The starting design was a 92-residue minibinder that lay with its second and third helices against a Gp36 family phage protein from Luteibacter.

Target sequence: MQITAAQLVTRFGAEEIAAIAVPKWLDPLTPDQMSAAANGDDLSQWADAAKLSAQSALSRIETVSGRAATELAYYLRFRAPTADAPVWLPDDTLELARYHLYDAAGNADSTVRLRYQDVIKRLKALMDEDAANGVSEGDKGGAPVVISNPRVFSRNTLRRW

Starting binder sequence: GISSLRKEAQELEDLFQELMRDESDEGRDEFKEFFNDFMRKVREILEEYEEAEDDDDEERKEEIRKRLEELLRQLKYGLEKYKKFVEEERKQ

Predicted starting complex, target first:
Amino acid sequence: MQITAAQLVTRFGAEEIAAIAVPKWLDPLTPDQMSAAANGDDLSQWADAAKLSAQSALSRIETVSGRAATELAYYLRFRAPTADAPVWLPDDTLELARYHLYDAAGNADSTVRLRYQDVIKRLKALMDEDAANGVSEGDKGGAPVVISNPRVFSRNTLRRW
Amino acid sequence: GISSLRKEAQELEDLFQELMRDESDEGRDEFKEFFNDFMRKVREILEEYEEAEDDDDEERKEEIRKRLEELLRQLKYGLEKYKKFVEEERKQ
Repeated sequence: MQITAAQLVTRFGAEEIAAIAVPKWLDPLTPDQMSAAANGDDLSQWADAAKLSAQSALSRIETVSGRAATELAYYLRFRAPTADAPVWLPDDTLELARYHLYDAAGNADSTVRLRYQDVIKRLKALMDEDAANGVSEGDKGGAPVVISNPRVFSRNTLRRW
Repeated sequence: GISSLRKEAQELEDLFQELMRDESDEGRDEFKEFFNDFMRKVREILEEYEEAEDDDDEERKEEIRKRLEELLRQLKYGLEKYKKFVEEERKQ
């Protein structure tokens, strides 16, 4: 799953994203500038200071998005390739990226950290469920299809994880 | 040419190292990430230049040279801004 700057700005607002993505020593971006940069607008005519701030913010977003994607892949590693994504996953993925932006900026407060911890709890629960279903699916893998009942309910087994 | 741009990149690296000597400066770790990200892009562009050299593609080499010039100009500006930022922080 790919996280984009446009998604972060849409979800959390350009003012918040600019505040944590633009380095402290560079000129701040206005919300309109942050939105334009996040949407891929042509920056070639921007003043050098704003262009550098925007490019730096987008680069930081790309870095933390990669970190969030790696973290997400860990929790999804037992998920069947055909499984539908939970409806909550896209929003939680954006929360992961936001947390990493705050953490990189040194500004993660208790509210941001609690939201991050809630996301991790949901991901861990999903991972544990997927691991249990993998055991059940493995138990079903040798069943003949042609002459057996098409609906065979497998039972979860307790495993150490 | 490309040799002068390689030399400029090294000079910016030297300035970076000088700026990093004071471990107590505000935003030091964040600036290290900024600088390292830019240098990663510089190395990637230099790799593209070597490919264009291997292909004898002079038009591509010139395009890459211009992109590198722009990138180094931006990096130099960012280094100067960080230097000014830490100087202002020390006065407070």

All structures here were computed, and every effect on binding reflects a model's assessment of the interface rather than a measurement.

One part of the site was a target loop running from Pro23 to Asp27. The binder's Phe31, Phe34, Tyr82 and Phe85 gathered around the loop's Trp25, while binder Glu26 and Lys81 formed salt bridges with its Lys24 and Asp27, respectively. The other part was a helical stretch of the target, where Leu52 met the binder's Phe34, Phe38 and Tyr77. Along this stretch, binder Arg73, Glu70 and Glu30 paired with target Asp48, Lys51 and Arg60, in that order.

Each design was made by mutating the best binder so far, called the reference, and was compared with it. The starting design was the first reference.

The first design carried D37S, and the predicted result was no net effect on binding. Asp37, on the binder's second helix, had made a hydrogen bond to target Ser59, which the shorter serine only grazed. That bond apparently contributed little, perhaps because water could serve both side chains about as well. The reference was unchanged.

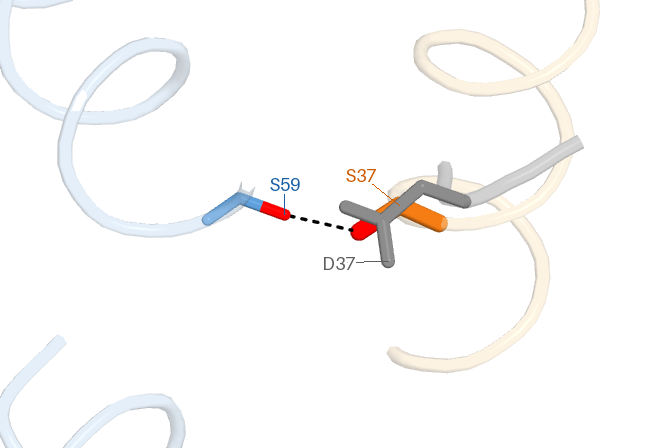
The D37S mutation beside target Ser59, with the old side chain in gray, the new one in orange and the target's residues in blue. Throughout, dashed lines are the polar contacts of just the one model drawn; some don't hold up in repeat predictions, and the text doesn't count them.

In simulations of the complex, the D37N variant bound about as favorably as the reference. Asparagine kept the size of aspartate without its charge, and made only glancing contact with target Ser59 and Thr63. Neither the charge nor the hydrogen bond seemed essential, and Asp37 stayed.

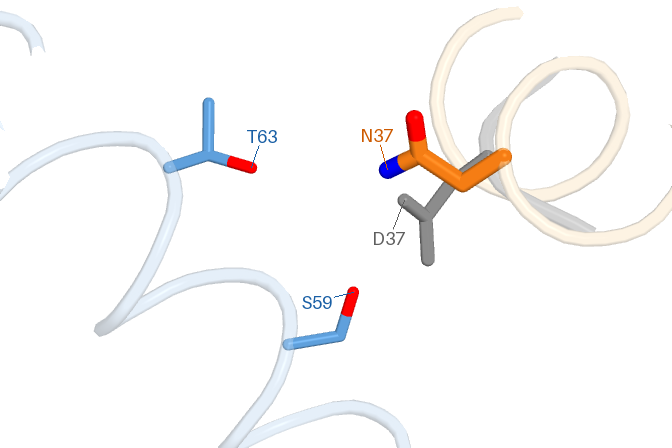
The D37N mutation with target Ser59 and Thr63.

With Q74L, the binder's predicted grip on the target tightened. Gln74, on the third helix, had hydrogen-bonded to target Gln55, whereas leucine packed against target Asp48, Lys51 and Leu52. Even charged residues have nonpolar carbons near the backbone, and covering these along with Leu52 was probably worth more than the polar bond. This design became the reference.

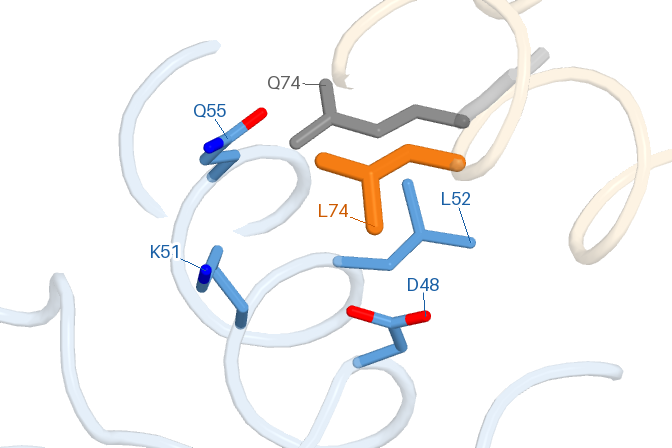
The Q74L mutation among target Asp48, Lys51, Leu52 and Gln55.

The next design combined F34G and K81T, and binding was predicted to suffer. On the second helix, Phe34 had rested against target Trp25 and Leu52, and glycine offered no lasting contact. On the third, Lys81 had lain against target Leu26 and paired with Asp27, while threonine packed on Trp25 instead. Binder Leu74 also lost touch with target Leu52.

The missing ring, the broken salt bridge or glycine's tendency to destabilize helices could each have been responsible. Neither mutation was kept.

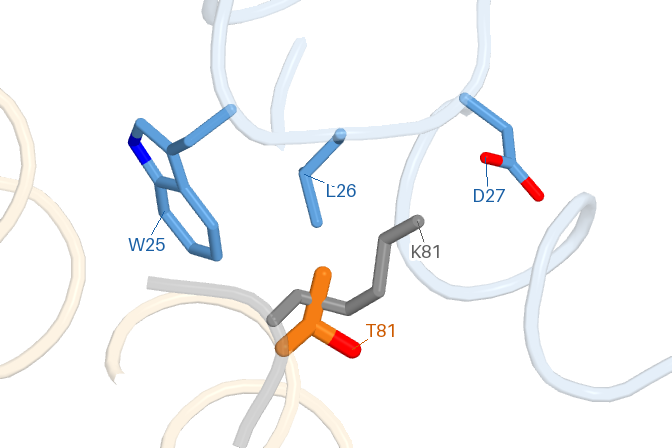
The K81T mutation with target Trp25, Leu26 and Asp27.

The F34I variant bound more favorably than the reference in the modelled complex. Isoleucine gave up the ring's contacts with target Trp25 and Leu52 and settled against Ser56 and Arg60. A compact hydrophobic side chain may have fitted this part of the target helix better, while still supplying packing that glycine could not.

The predicted gain came even though binder Glu30 left target Pro23, binder Leu74 left target Leu52, and binder Asp37 drew near the like charge of target Glu62. F34I joined Q74L in the reference.

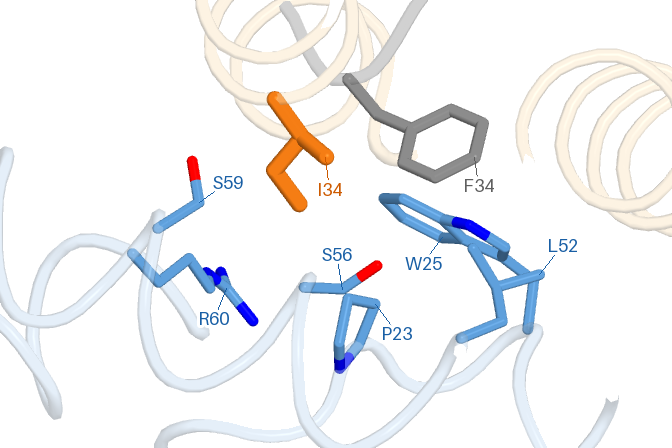
The F34I mutation with target Pro23, Trp25, Leu52, Ser56, Ser59 and Arg60.

The computed grip of the R73E variant loosened sharply. Arg73, on the third helix, had formed a salt bridge with target Asp48 despite lying near the positive Lys51, and glutamate found no stable partner. Binder Glu70 also lost its bridge to target Lys51 and binder Phe85 its packing on target Lys24, although binder Leu74 regained target Leu52. Reversing the charge opposite Asp48 probably unsettled the surrounding network of ion pairs, and Arg73 was retained.

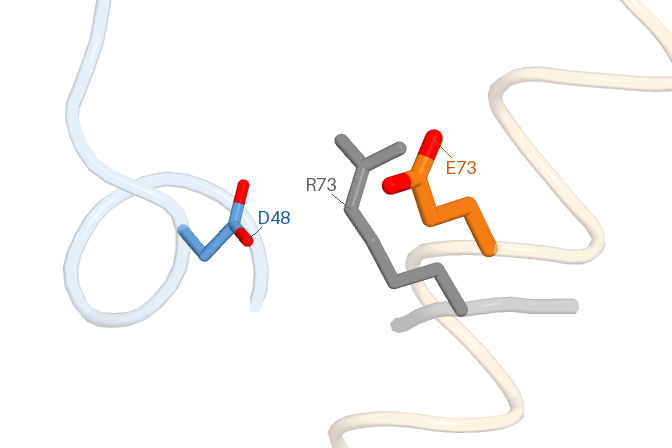
The R73E mutation with target Asp48.

Introducing K66R had no net effect on predicted binding. Neither lysine nor arginine at this third-helix position made lasting contact with the target. A swap that preserved charge away from the interface had little to alter, and the reference stood.

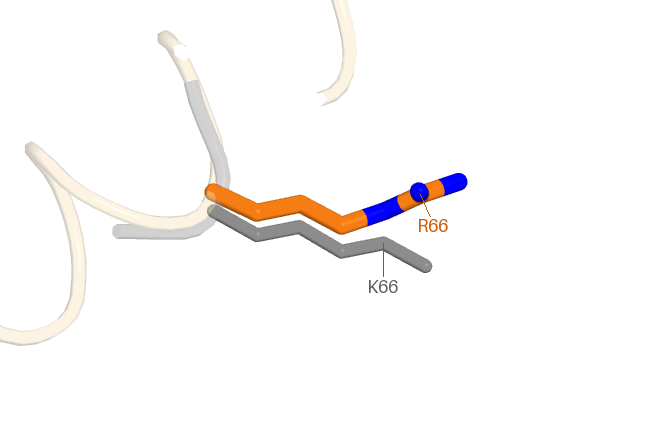
The K66R mutation, with no target residue close enough to be drawn.

In simulation, the R67L variant bound far less favorably than the reference. Like its neighbor on the third helix, position 67 had no persistent contact with the target before or after the mutation, so the contacts did not explain the result. An effect on the binder's own fold or charge balance was possible, but remained a guess. The mutation was dropped.

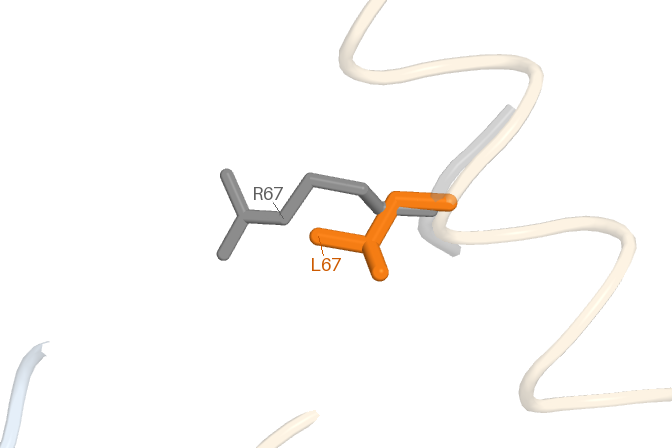
The R67L mutation, with no target residue near enough to appear.

Y77L and K81R, made together on the third helix, tightened the predicted grip. Tyr77 had packed on target Ala49 and Leu52, and the smaller leucine kept Leu52 while exchanging Ala49 for Asp48. Arg81 did what lysine had done, lying against target Leu26 and bridging to Asp27. Binder Leu74 also recovered its contact with target Leu52.

Removing the ring may have let both binder leucines close around Leu52, or arginine's broad charged tip may have suited Asp27 better. The credit could not be divided, and both mutations entered the reference.

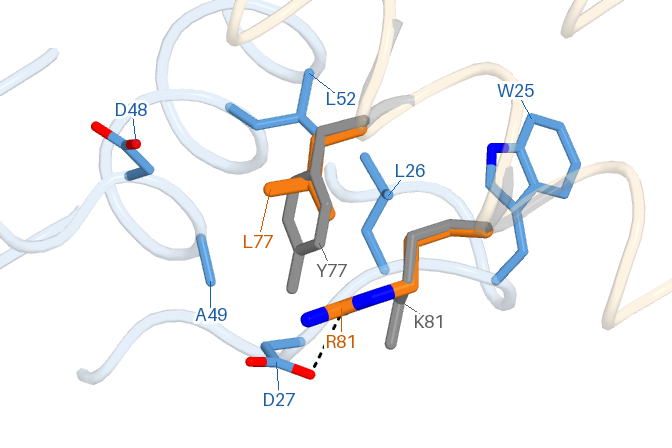
The Y77L and K81R mutations with target Trp25, Leu26, Asp27, Asp48, Ala49 and Leu52.

The binder was then changed by L74R and L77F, and a large impairment was predicted. Both leucines had packed on target Asp48 and Leu52, with Leu74 also reaching Lys51. The variant could not be placed on the target with confidence, so no new contacts could be assigned. A positive charge near target Lys51 and a rigid ring near Leu52 were both plausible liabilities, and the leucines stayed.

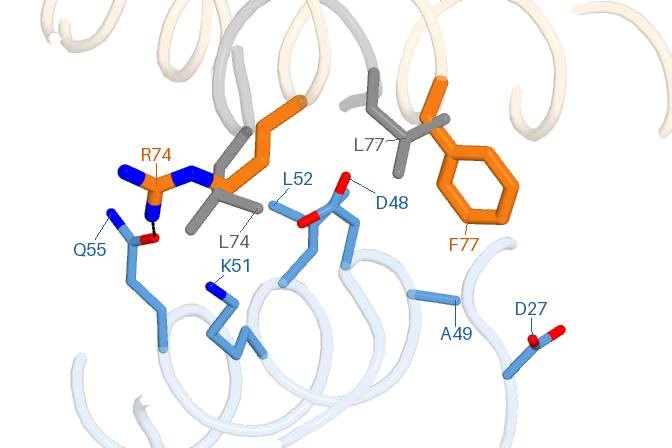
The L74R and L77F mutations with target Asp27, Asp48, Ala49, Lys51, Leu52 and Gln55.

The E26P variant matched the reference in simulated binding. Glu26, in the loop before the binder's second helix, had formed a salt bridge with target Lys24, while proline made no regular contact. Unlike the pair at binder Arg73, this one seemed dispensable, as ion pairs at the edge of an interface often are. The mutation was not adopted.

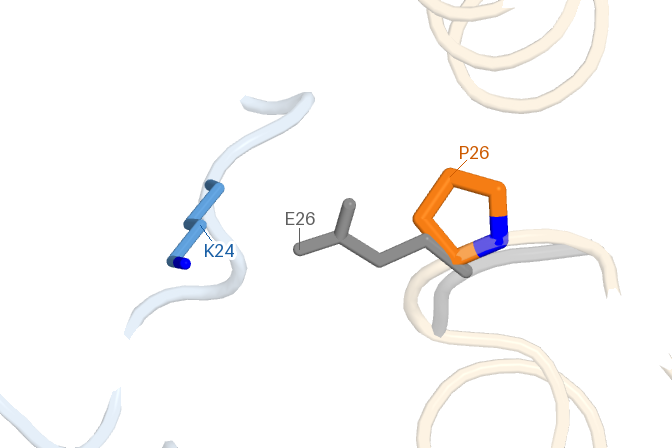
The E26P mutation with target Lys24.

With L74E, the modelled grip loosened. Where leucine had packed against target Asp48, Lys51 and Leu52, glutamate merely brushed Lys51, Leu52 and Gln55, and formed no salt bridge with the lysine. Together with the earlier comparison against glutamine, this suggested that the position rewarded nonpolar packing over polar opportunities. Leu74 remained.

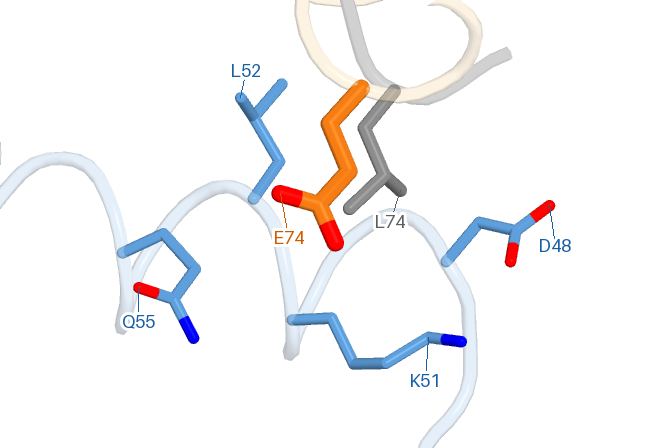
The L74E mutation among target Asp48, Lys51, Leu52 and Gln55.

The mutation F38Y brought no net change in predicted binding. In the reference, Phe38 on the second helix packed against target Leu52 and Gln55. Tyrosine, with its added hydroxyl, hydrogen-bonded to Gln55 instead. The new bond may simply have offset the lost packing, and phenylalanine was kept.

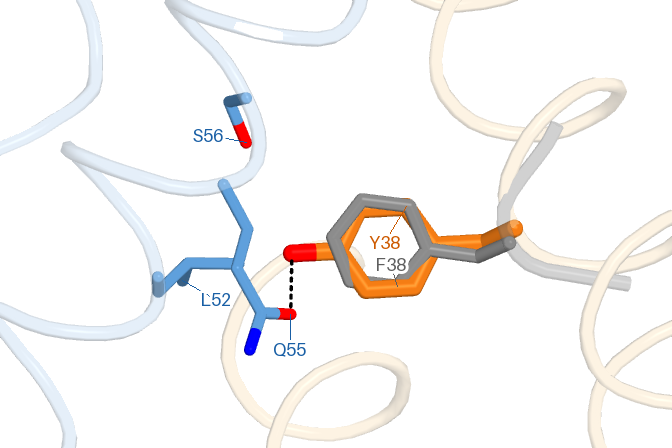
The F38Y mutation with target Leu52, Gln55 and Ser56.

Simulations placed the E30D variant about level with the reference. Glu30, on the second helix, had packed on target Trp25 and Arg60 and formed a salt bridge with the latter. The shorter aspartate lost the packing on Arg60 but kept the bridge and the Trp25 contact, while binder Ile34 shifted from target Arg60 to Pro23. Either acid evidently reached its partner, and the reference did not change.

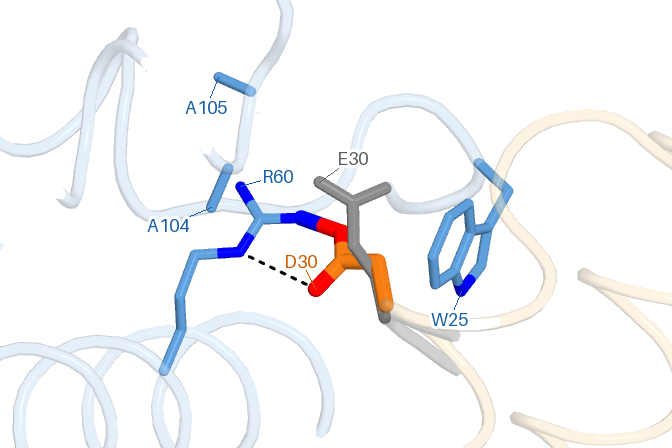
The E30D mutation with target Trp25, Arg60, Ala104 and Ala105.

The predicted grip of the L77K variant neither tightened nor loosened. Leucine had packed on target Asp48 and Leu52, and lysine packed on Ala49 and Leu52. Its flexible hydrocarbon stem could plausibly stand in for leucine while leaving the charged tip in water. Leu77 stayed in place.

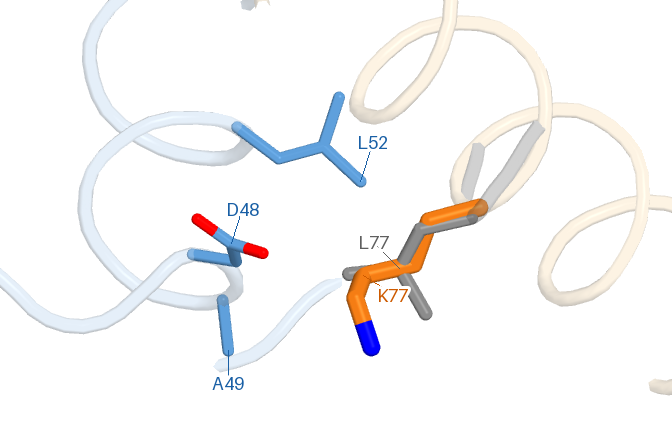
The L77K mutation with target Asp48, Ala49 and Leu52.

Pairing G1S with D37N was predicted to have no net effect. The binder's first residue stayed clear of the target as either glycine or serine. Asn37 hydrogen-bonded to target Ser59 and Thr63, replacing an aspartate that had bonded to and packed on Ser59 near the like-charged Glu62. Binder Glu33 also came to rest on target Thr63. Despite the relieved repulsion and new contacts, position 37 again appeared tolerant, and neither mutation was carried forward.

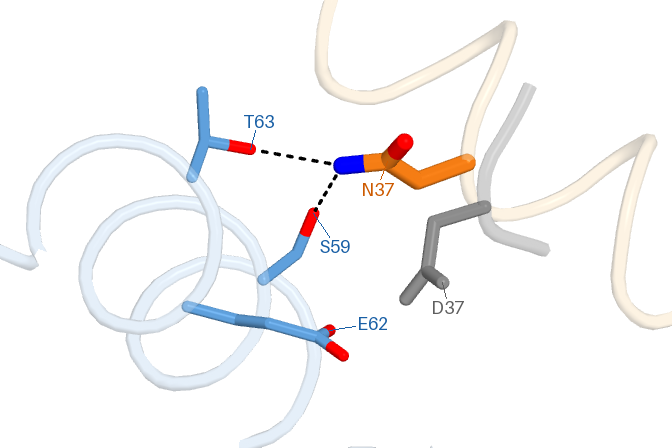
The D37N mutation with target Ser59, Glu62 and Thr63.

The L77W variant bound far less favorably than the reference in simulation. Tryptophan packed on target Ala49 and Leu52 in place of leucine's Asp48 and Leu52. Binder Ile34 moved from target Arg60 to Pro23, and binder Arg81 gained a hydrogen bond to the backbone of target Trp25.

Lysine had touched the same residues without penalty, so the contacts alone did not account for the loss. The likelier cause was a large, rigid ring keeping the helices from seating well. The mutation was discarded.

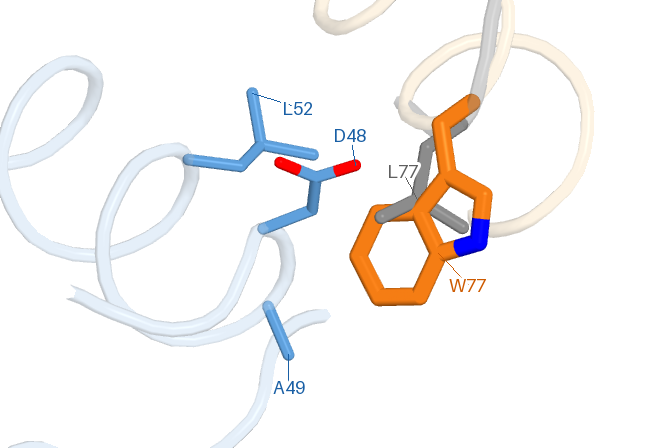
The L77W mutation with target Asp48, Ala49 and Leu52.

With L71K, the computed grip was about the same as that of the reference. Leu71, on the third helix, had only skimmed target Gln55, whereas lysine formed a hydrogen bond with it. As with Tyr38, a bond to this glutamine brought no evident advantage, perhaps because it competed with water. Leu71 was retained.

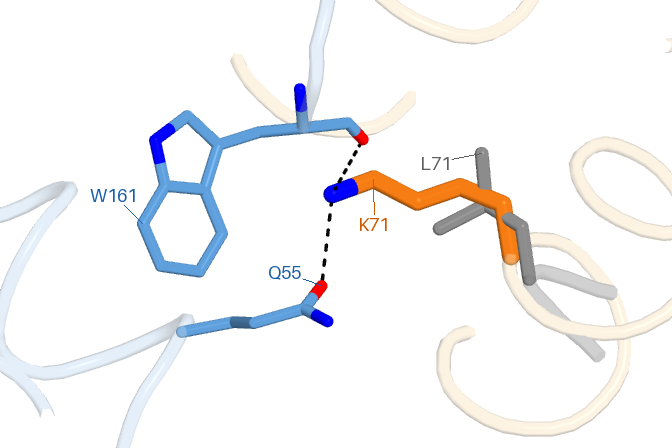
The L71K mutation with target Gln55 and Trp161.

The best design overall carried F34I, Q74L, Y77L and K81R. It was predicted to bind far more favorably than the starting design, and its interface was modelled with confidence.

Final binder sequence: GISSLRKEAQELEDLFQELMRDESDEGRDEFKEIFNDFMRKVREILEEYEEAEDDDDEERKEEIRKRLEELLRLLKLGLERYKKFVEEERKQ

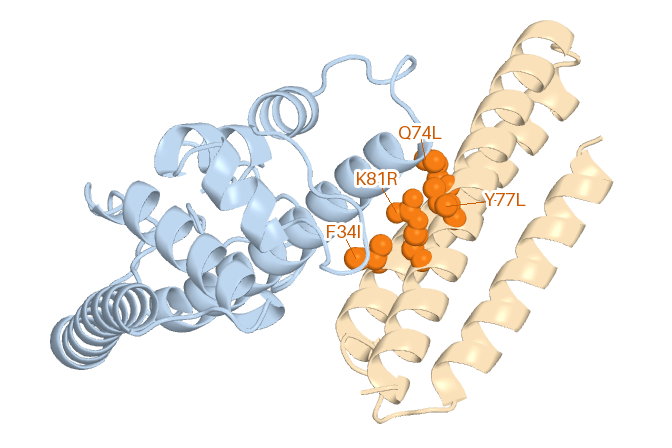
The whole final complex, with the target in pale blue, the binder in pale orange and the side chains that differ from the start as orange spheres.

Taken together, the predictions favored compact hydrophobic packing along the target's helical stretch: leucine at binder position 74 against Asp48, Lys51 and Leu52, and isoleucine at binder position 34 against Ser56 and Arg60. At binder position 77 they favored a nonaromatic side chain on target Leu52, with leucine and lysine about equal. Around this core, they supported a positive charge at binder position 73 facing target Asp48. The best design also held Arg81 against target Asp27 and an acid at position 30 against target Arg60, although neither bridge was removed on its own. Its Phe31, Tyr82 and Phe85 enclosed target Trp25 but were never varied.

The predictions were largely indifferent to the binder's salt bridge with target Lys24 and to hydrogen bonds with target Gln55, Ser59 and Thr63. In the binder, they disfavored glutamate at 73 or 74, tryptophan at 77 and, for reasons the interface did not reveal, leucine at 67. They also weighed against Gly34 combined with Thr81, and Arg74 combined with Phe77. What they favored most was a close nonpolar fit around target Leu52 and Ser56, with the charge pairing at target Asp48 left intact.